Researcher: The target is a WXG100 family type VII secretion target from Lachnospiraceae, possibly just one domain of it. Its site runs along helices, and the binder is a 78-residue minibinder.

Target: MNDTEWMEEIIKYQSQLRIIDEEMQLLNKMLETAEGSLQEAWKGSNADLALDKLLQIKSRMKKTASAIEQVDGQLKGILQEQTTE

Starting binder: DDDDDDEGGSEAARRRRAQRTMELAQEKRDEALDIAQEAIRVVREHFEAPPDADGPAGREYLAELEDLSDKIEAIRAD

Predicted complex (target, then binder):
Amino acid sequence: MNDTEWMEEIIKYQSQLRIIDEEMQLLNKMLETAEGSLQEAWKGSNADLALDKLLQIKSRMKKTASAIEQVDGQLKGILQEQTTE
Amino acid sequence: DDDDDDEGGSEAARRRRAQRTMELAQEKRDEALDIAQEAIRVVREHFEAPPDADGPAGREYLAELEDLSDKIEAIRAD
């Protein structure tokens, strides 16, 4: 695999990660809307089970988004190293 | 064999770092796709059931959820 193929692959991964980060931000807002609706409509019943799942998913999404941003920074650094040599 | 081989071949060391970073990127991509799909499934299961969810706001919300699901599946297939 030559340097052009390596750079194209890095750019592909970077693009995919950025799109996923945007989608996860939108999904997180939809989860917050769902969480608020559950708290208003379903006090005390099965709502605490559903809310617990939503909160767990939000927490996992936040950790994953942070890791994606860190990896995106690493990919950007690799691309900058490639161009300055 | 980790990250401090810039003496023995700085191009080789740089390529190894890029390879590790791309493998990590793929791992995080797959993890993010999995958690996003689980989130969509959970929202669908808990909000799709009400018979009165067919109001304009509810239908638009679910349509957006399906649109996100389609985008995520397209990335995974790519």

Modeller: Every structure and outcome here is computed, with binding judged from predicted interfaces rather than measured. Each variant is compared with the reference, the best design so far.

Researcher: Suppose someone swapped L65F and K71I into the binder. Would that be an upgrade?

Modeller: No, a predicted downgrade. On the binder's second helix, Phe65 meets target Met30 just as leucine does. Ile71 stays against target Glu23 but cannot form lysine's salt bridge, a plausible cost.

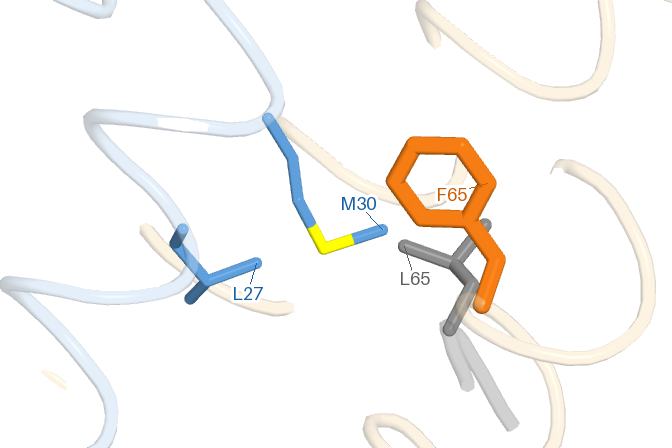
L65F near target Leu27 and Met30, with the old side chain gray, the new one orange and target residues blue. In every panel, a dashed line is a polar contact in that particular model; some don't hold up in repeat predictions, and the text doesn't count them.

Researcher: If T21I and I35F were adopted, would they be worth keeping?

Modeller: No, predicted binding declines sharply, with no reliable placement of the binder. In the reference's first helix, Thr21 lies against target Gln74, Leu75 and Ile78, and Ile35 against target Arg60 and Met61. Either larger replacement might crowd its site.

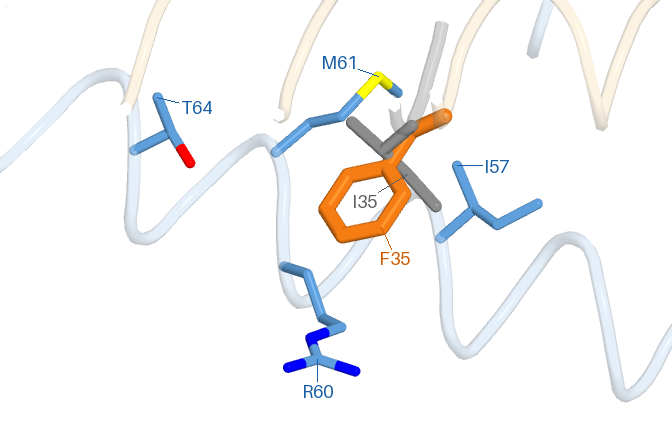
I35F with target Ile57, Arg60, Met61 and Thr64.

Researcher: Would you expect E38L and I75L to destabilise the complex?

Modeller: No, its predicted stability stays about the same. Binder position 38 trades a salt bridge with target Arg60 for nonpolar contact with Ile57, perhaps an even exchange. Binder Leu75 keeps target Ile19 and Ile20 but leaves Gln16.

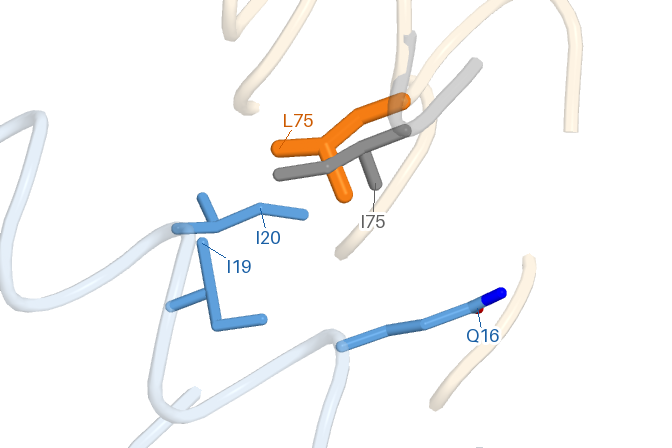
I75L with target Gln16, Ile19 and Ile20.

Researcher: Rank E31Q with I35P against the reference: which binds more strongly?

Modeller: The reference is predicted to, by far, and the variant's docking is uncertain. Binder Glu31 has no consistent target contact to lose. Proline is the likelier culprit, since it removes Ile35's side chain from the interface and interrupts the first helix's backbone hydrogen bonding.

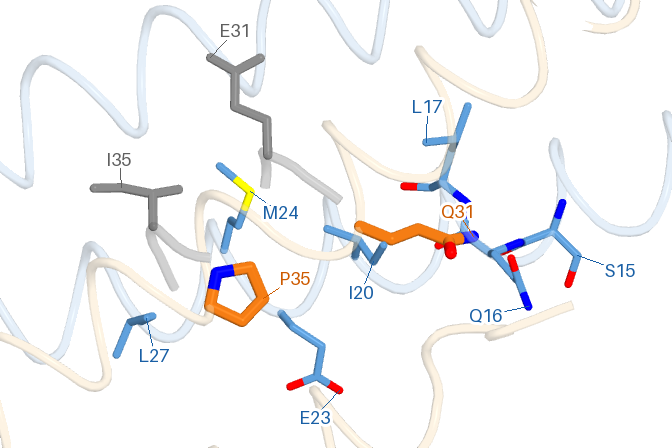
I35P and E31Q laid onto the earlier design's pose, with target residues including Ile20, Met24 and Leu27.

Researcher: How does the variant with R17K and A36K fare?

Modeller: Far worse in the prediction, with no dependable bound arrangement. Binder Arg17 forms a salt bridge with target Glu81, which lysine could in principle keep. Binder Ala36 only grazes target Leu27, and a long, charged side chain may fit poorly beside that leucine.

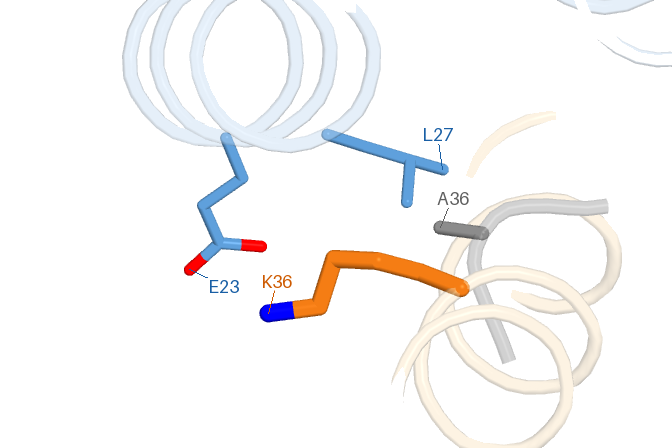
A36K with target Glu23 and Leu27.

Researcher: Are E31M and A36P deleterious to binding?

Modeller: Yes, the pair is predicted to be. Binder Met31 brushes target Thr64, and Pro36 rests more fully on target Leu27 than alanine does. However, binder Arg15 loses its salt bridge with target Asp3, and binder Val43 leaves target Leu31. A mid-helix proline may disturb both ends.

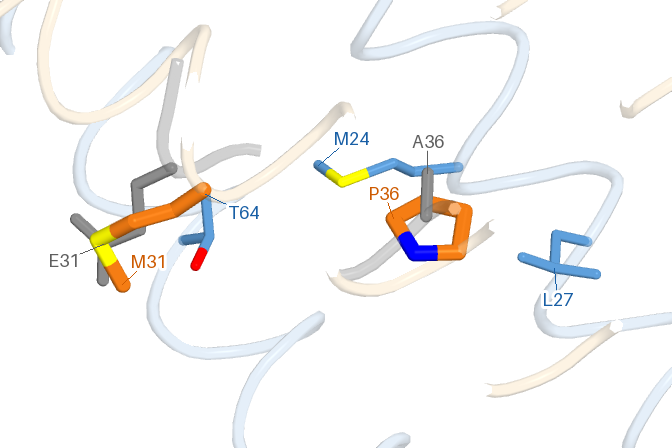
A36P and E31M with target Met24, Leu27 and Thr64.

Researcher: Would swapping in A18V and K28R be an upgrade?

Modeller: Yes, a predicted upgrade, and this becomes the reference. Binder Val18 keeps alanine's partners, target Trp6 and Ile78, while offering more nonpolar surface. Binder Arg28 retains target Ala67 and also reaches Val71. Either may improve the first helix's fit.

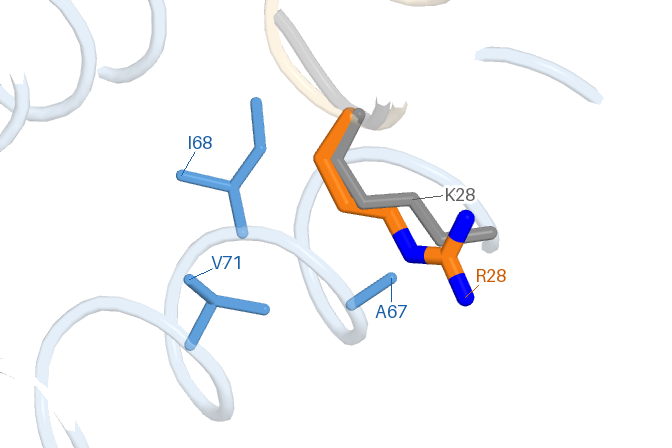
K28R with target Ala67, Ile68 and Val71.

Researcher: Would R15Y and E64S be worth keeping?

Modeller: No, predicted binding declines. Binder Arg15 now only skims target Met1, and tyrosine finds no lasting partner. Binder position 64 grazes target Met30 either way. Binder Asp78 loses a backbone hydrogen bond with target Lys12, but the contacts offer little explanation.

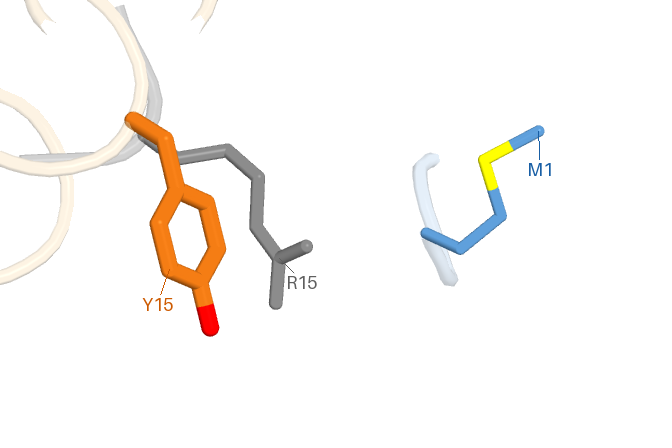
R15Y with target Met1.

Researcher: Would you expect L68K and D78Q to destabilise the complex?

Modeller: No, the model suggests it is stabilised, so both carry forward. Binder Leu68 lies against target Glu23, Leu26 and Leu27. Lysine seems suited to that mixed surface: its charged tip pairs with Glu23 while its carbon chain covers Leu26 and Met30. In the binder's tail, Gln78 keeps the backbone hydrogen bond with target Lys12 and adds a hydrogen bond to Gln16.

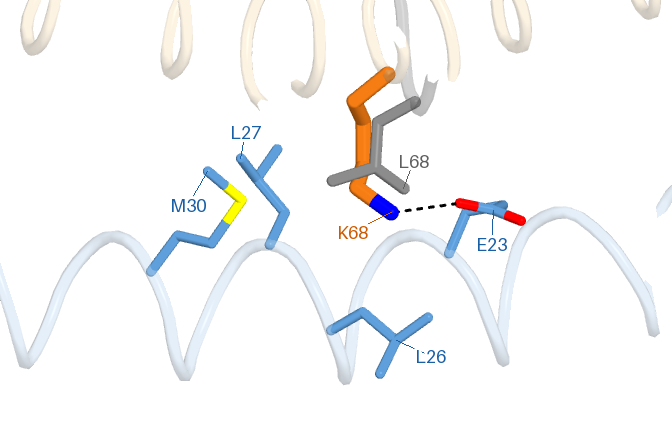
L68K with target Glu23, Leu26, Leu27 and Met30.

Researcher: Which binds more strongly, the reference or a variant with K68Q and Q78D?

Modeller: The reference is predicted to. Neutral Gln68 in the binder touches target Leu27 but gives up the Glu23 salt bridge and the contacts with Leu26 and Met30. Binder Asp78 bonds to target Gln16 but no longer to Lys12. This fits a useful charge at 68, without isolating it.

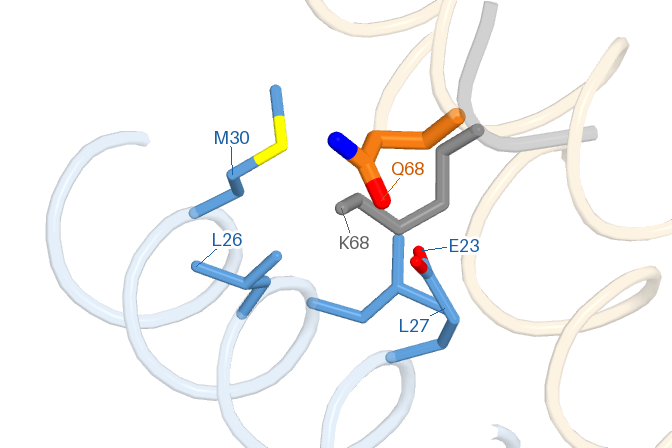
K68Q with target Glu23, Leu26, Leu27 and Met30.

Researcher: Briefly, how do A25F and Y61I fare?

Modeller: Much worse, by prediction. Binder Ala25 touches only target Tyr13, whereas phenylalanine also reaches Gln16, Leu17 and Val71. Yet binder Met22 leaves target Ile10, and binder Gln26 and Arg29 leave Tyr13, suggesting the ring wedges the helices apart. Binder Ile61 still touches target Met30 but loses tyrosine's hydrogen bond to its backbone and the contact with Thr33.

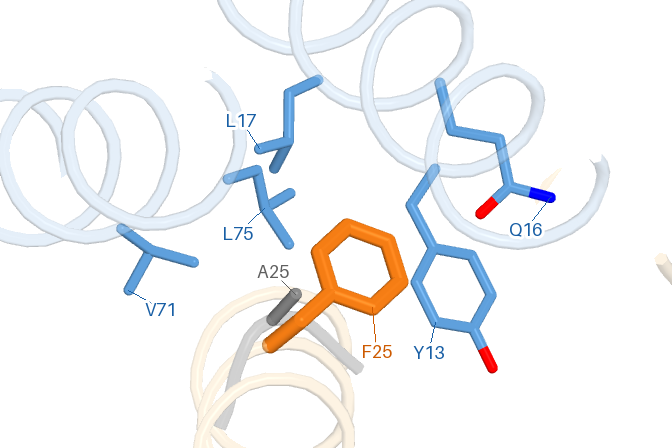
A25F with target Tyr13, Gln16, Leu17, Val71 and Leu75.

Researcher: Are V43L and Y61K deleterious?

Modeller: No, they are predicted to be advantageous, and both join the reference. Binder Val43 touches target Ala34, while the longer leucine reaches Met30 and Leu31, a plausible hydrophobic gain. Binder Lys61 keeps target Met30 without tyrosine's hydrogen bond or Thr33 contact, so those appear dispensable.

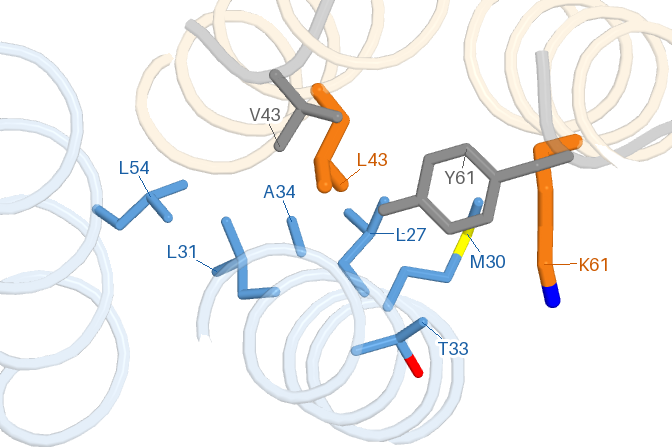
V43L and Y61K with target Leu27, Met30, Leu31, Thr33, Ala34 and Leu54.

Researcher: Suppose someone swapped in A25M and L43I. An upgrade?

Modeller: No, a predicted downgrade. Binder Met25 extends beyond target Tyr13 to Leu17, Val71 and Leu75, but binder Gln26 leaves Tyr13 and binder Thr21 leaves target Gln74. As with phenylalanine, bulk at 25 may displace its neighbours. Binder Ile43 keeps leucine's partners.

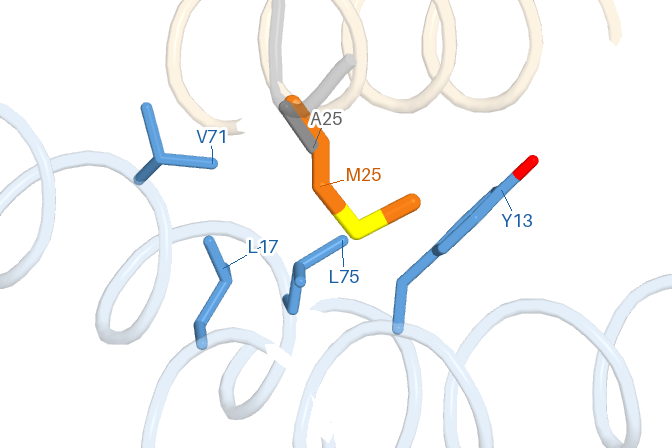
A25M with target Tyr13, Leu17, Val71 and Leu75.

Researcher: If A57E and E64A were adopted, would they be worth keeping?

Modeller: Not especially; predicted binding hardly moves, so the reference stays. Binder position 57 has no regular target partner before or after. Binder Ala64 drops glutamate's contact with target Met30, which apparently contributes little.

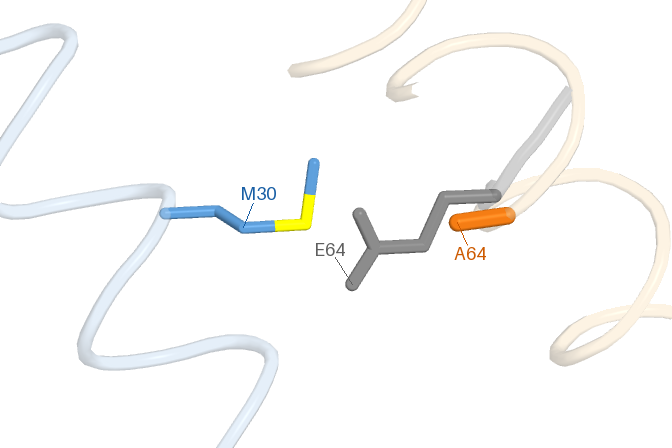
E64A with target Met30.

Researcher: Would L33V and I75Q destabilise the complex?

Modeller: No, modelled stability is about the same. The smaller Val33 in the binder still meets target Ile20. Binder Gln75 keeps target Gln16, Ile19 and Ile20 and adds a backbone hydrogen bond with Gln16, while binder Gln78 loses its bond to that residue. These may cancel.

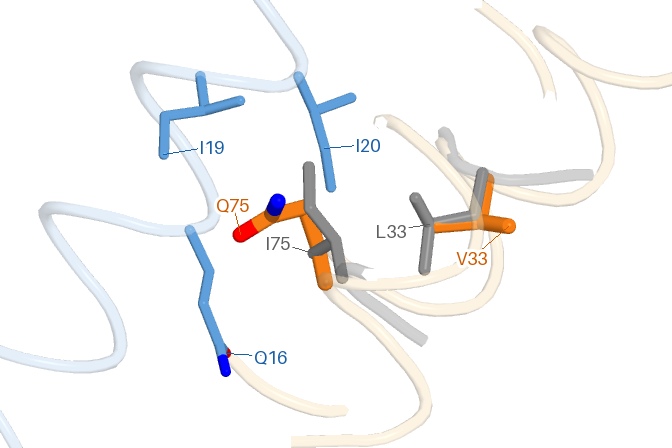
I75Q and L33V with target Gln16, Ile19 and Ile20.

Researcher: Rank V18K with Q26M against the reference.

Modeller: They look equivalent in predicted binding. Binder Lys18 touches target Trp6 and Ile78 as valine does, presumably through its carbon chain. Binder Met26 takes over glutamine's contact with target Tyr13, though binder Ala25 loses touch with that ring.

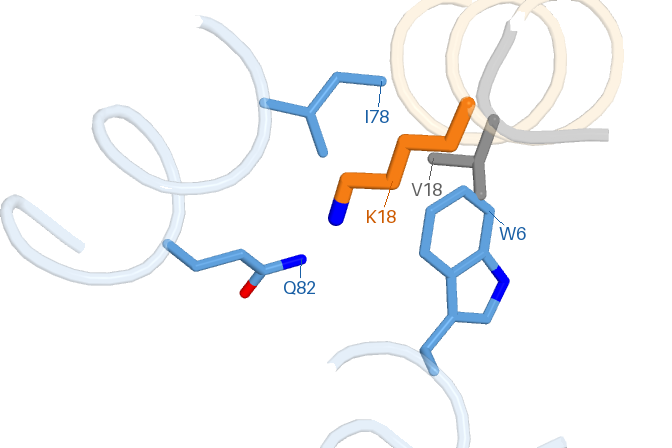
V18K with target Trp6, Ile78 and Gln82.

Researcher: How does the variant with R28W and E64K fare?

Modeller: About equally, as modelled. Binder Trp28 keeps target Ala67 and exchanges Val71 for Thr64, so there seems to be room for a ring. Binder Lys64 lets go of target Met30, again without evident cost.

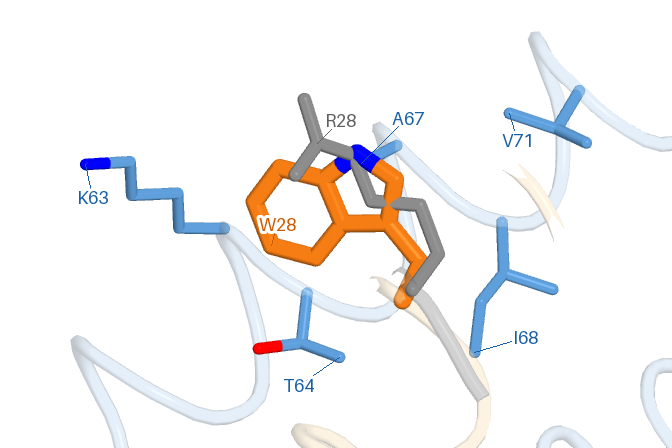
R28W with target Lys63, Thr64, Ala67, Ile68 and Val71.

Researcher: Are L43I and K71E deleterious?

Modeller: Yes, together they are predicted to be. Binder Ile43 keeps target Met30 and Leu31 and adds Leu27. Binder Glu71 replaces the salt bridge to target Glu23 with neighbouring negative charges. Repulsion is the natural suspect, although both variants containing Ile43 fare worse, so it may contribute too.

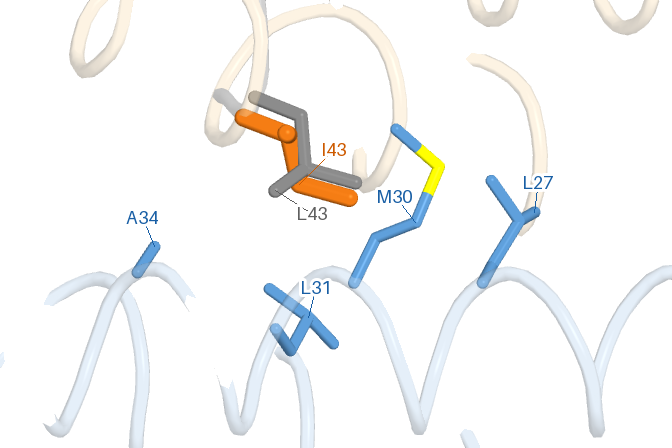
L43I with target Leu27, Met30, Leu31 and Ala34.

Researcher: Would swapping in R14N and L33I be an upgrade?

Modeller: No, the prediction is more of a wash. Binder Asn14 gives up arginine's salt bridge with target Asp3 and only brushes Glu81 and Gln82, suggesting this peripheral bridge is expendable. Binder Ile33 meets target Ile20 as leucine does.

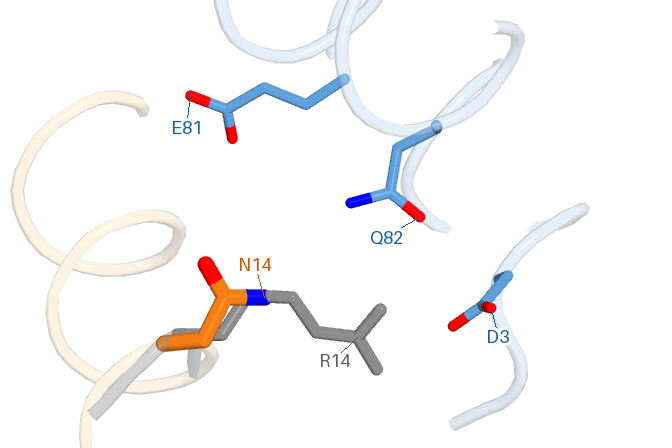
R14N with target Asp3, Glu81 and Gln82.

Researcher: Which design is best overall?

Modeller: The one carrying A18V, K28R, V43L, Y61K, L68K and D78Q. It is predicted to bind far better than the start, with a confidently modelled interface.

Final binder: DDDDDDEGGSEAARRRRVQRTMELAQERRDEALDIAQEAIRVLREHFEAPPDADGPAGREKLAELEDKSDKIEAIRAQ

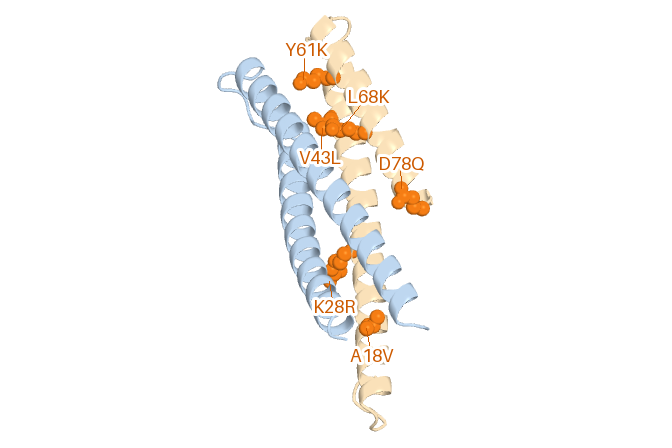
The final complex, target pale blue and binder pale orange, with side chains that differ from the start as orange spheres.

Researcher: What does this target want from a binder?

Modeller: The changes come in pairs, so single-position preferences are inferences. The predictions favor an unbroken first helix laying modest side chains along the target: Val18 against target Trp6 and Ile78, Thr21 against Leu75, Ile35 against Met61, and Leu43 against Met30 and Leu31. Small alanines suit binder positions 25 and 36, facing target Tyr13 and Leu27.

On the second helix, they favor lysines at 68 and 71, both pairing with target Glu23, with binder Lys61 and Leu65 covering target Met30. In the tail, Gln78 supplies a hydrogen bond to target Gln16. Binder positions 14, 18, 26, 28, 33, 38, 57, 64 and 75 tolerate alternatives.

They disfavor proline within the first helix, bulk at 25, 35 or 36, and removing or reversing the positive charges beside target Glu23. A side chain that touches more of the target may still weaken predicted binding if it pushes its neighbours away.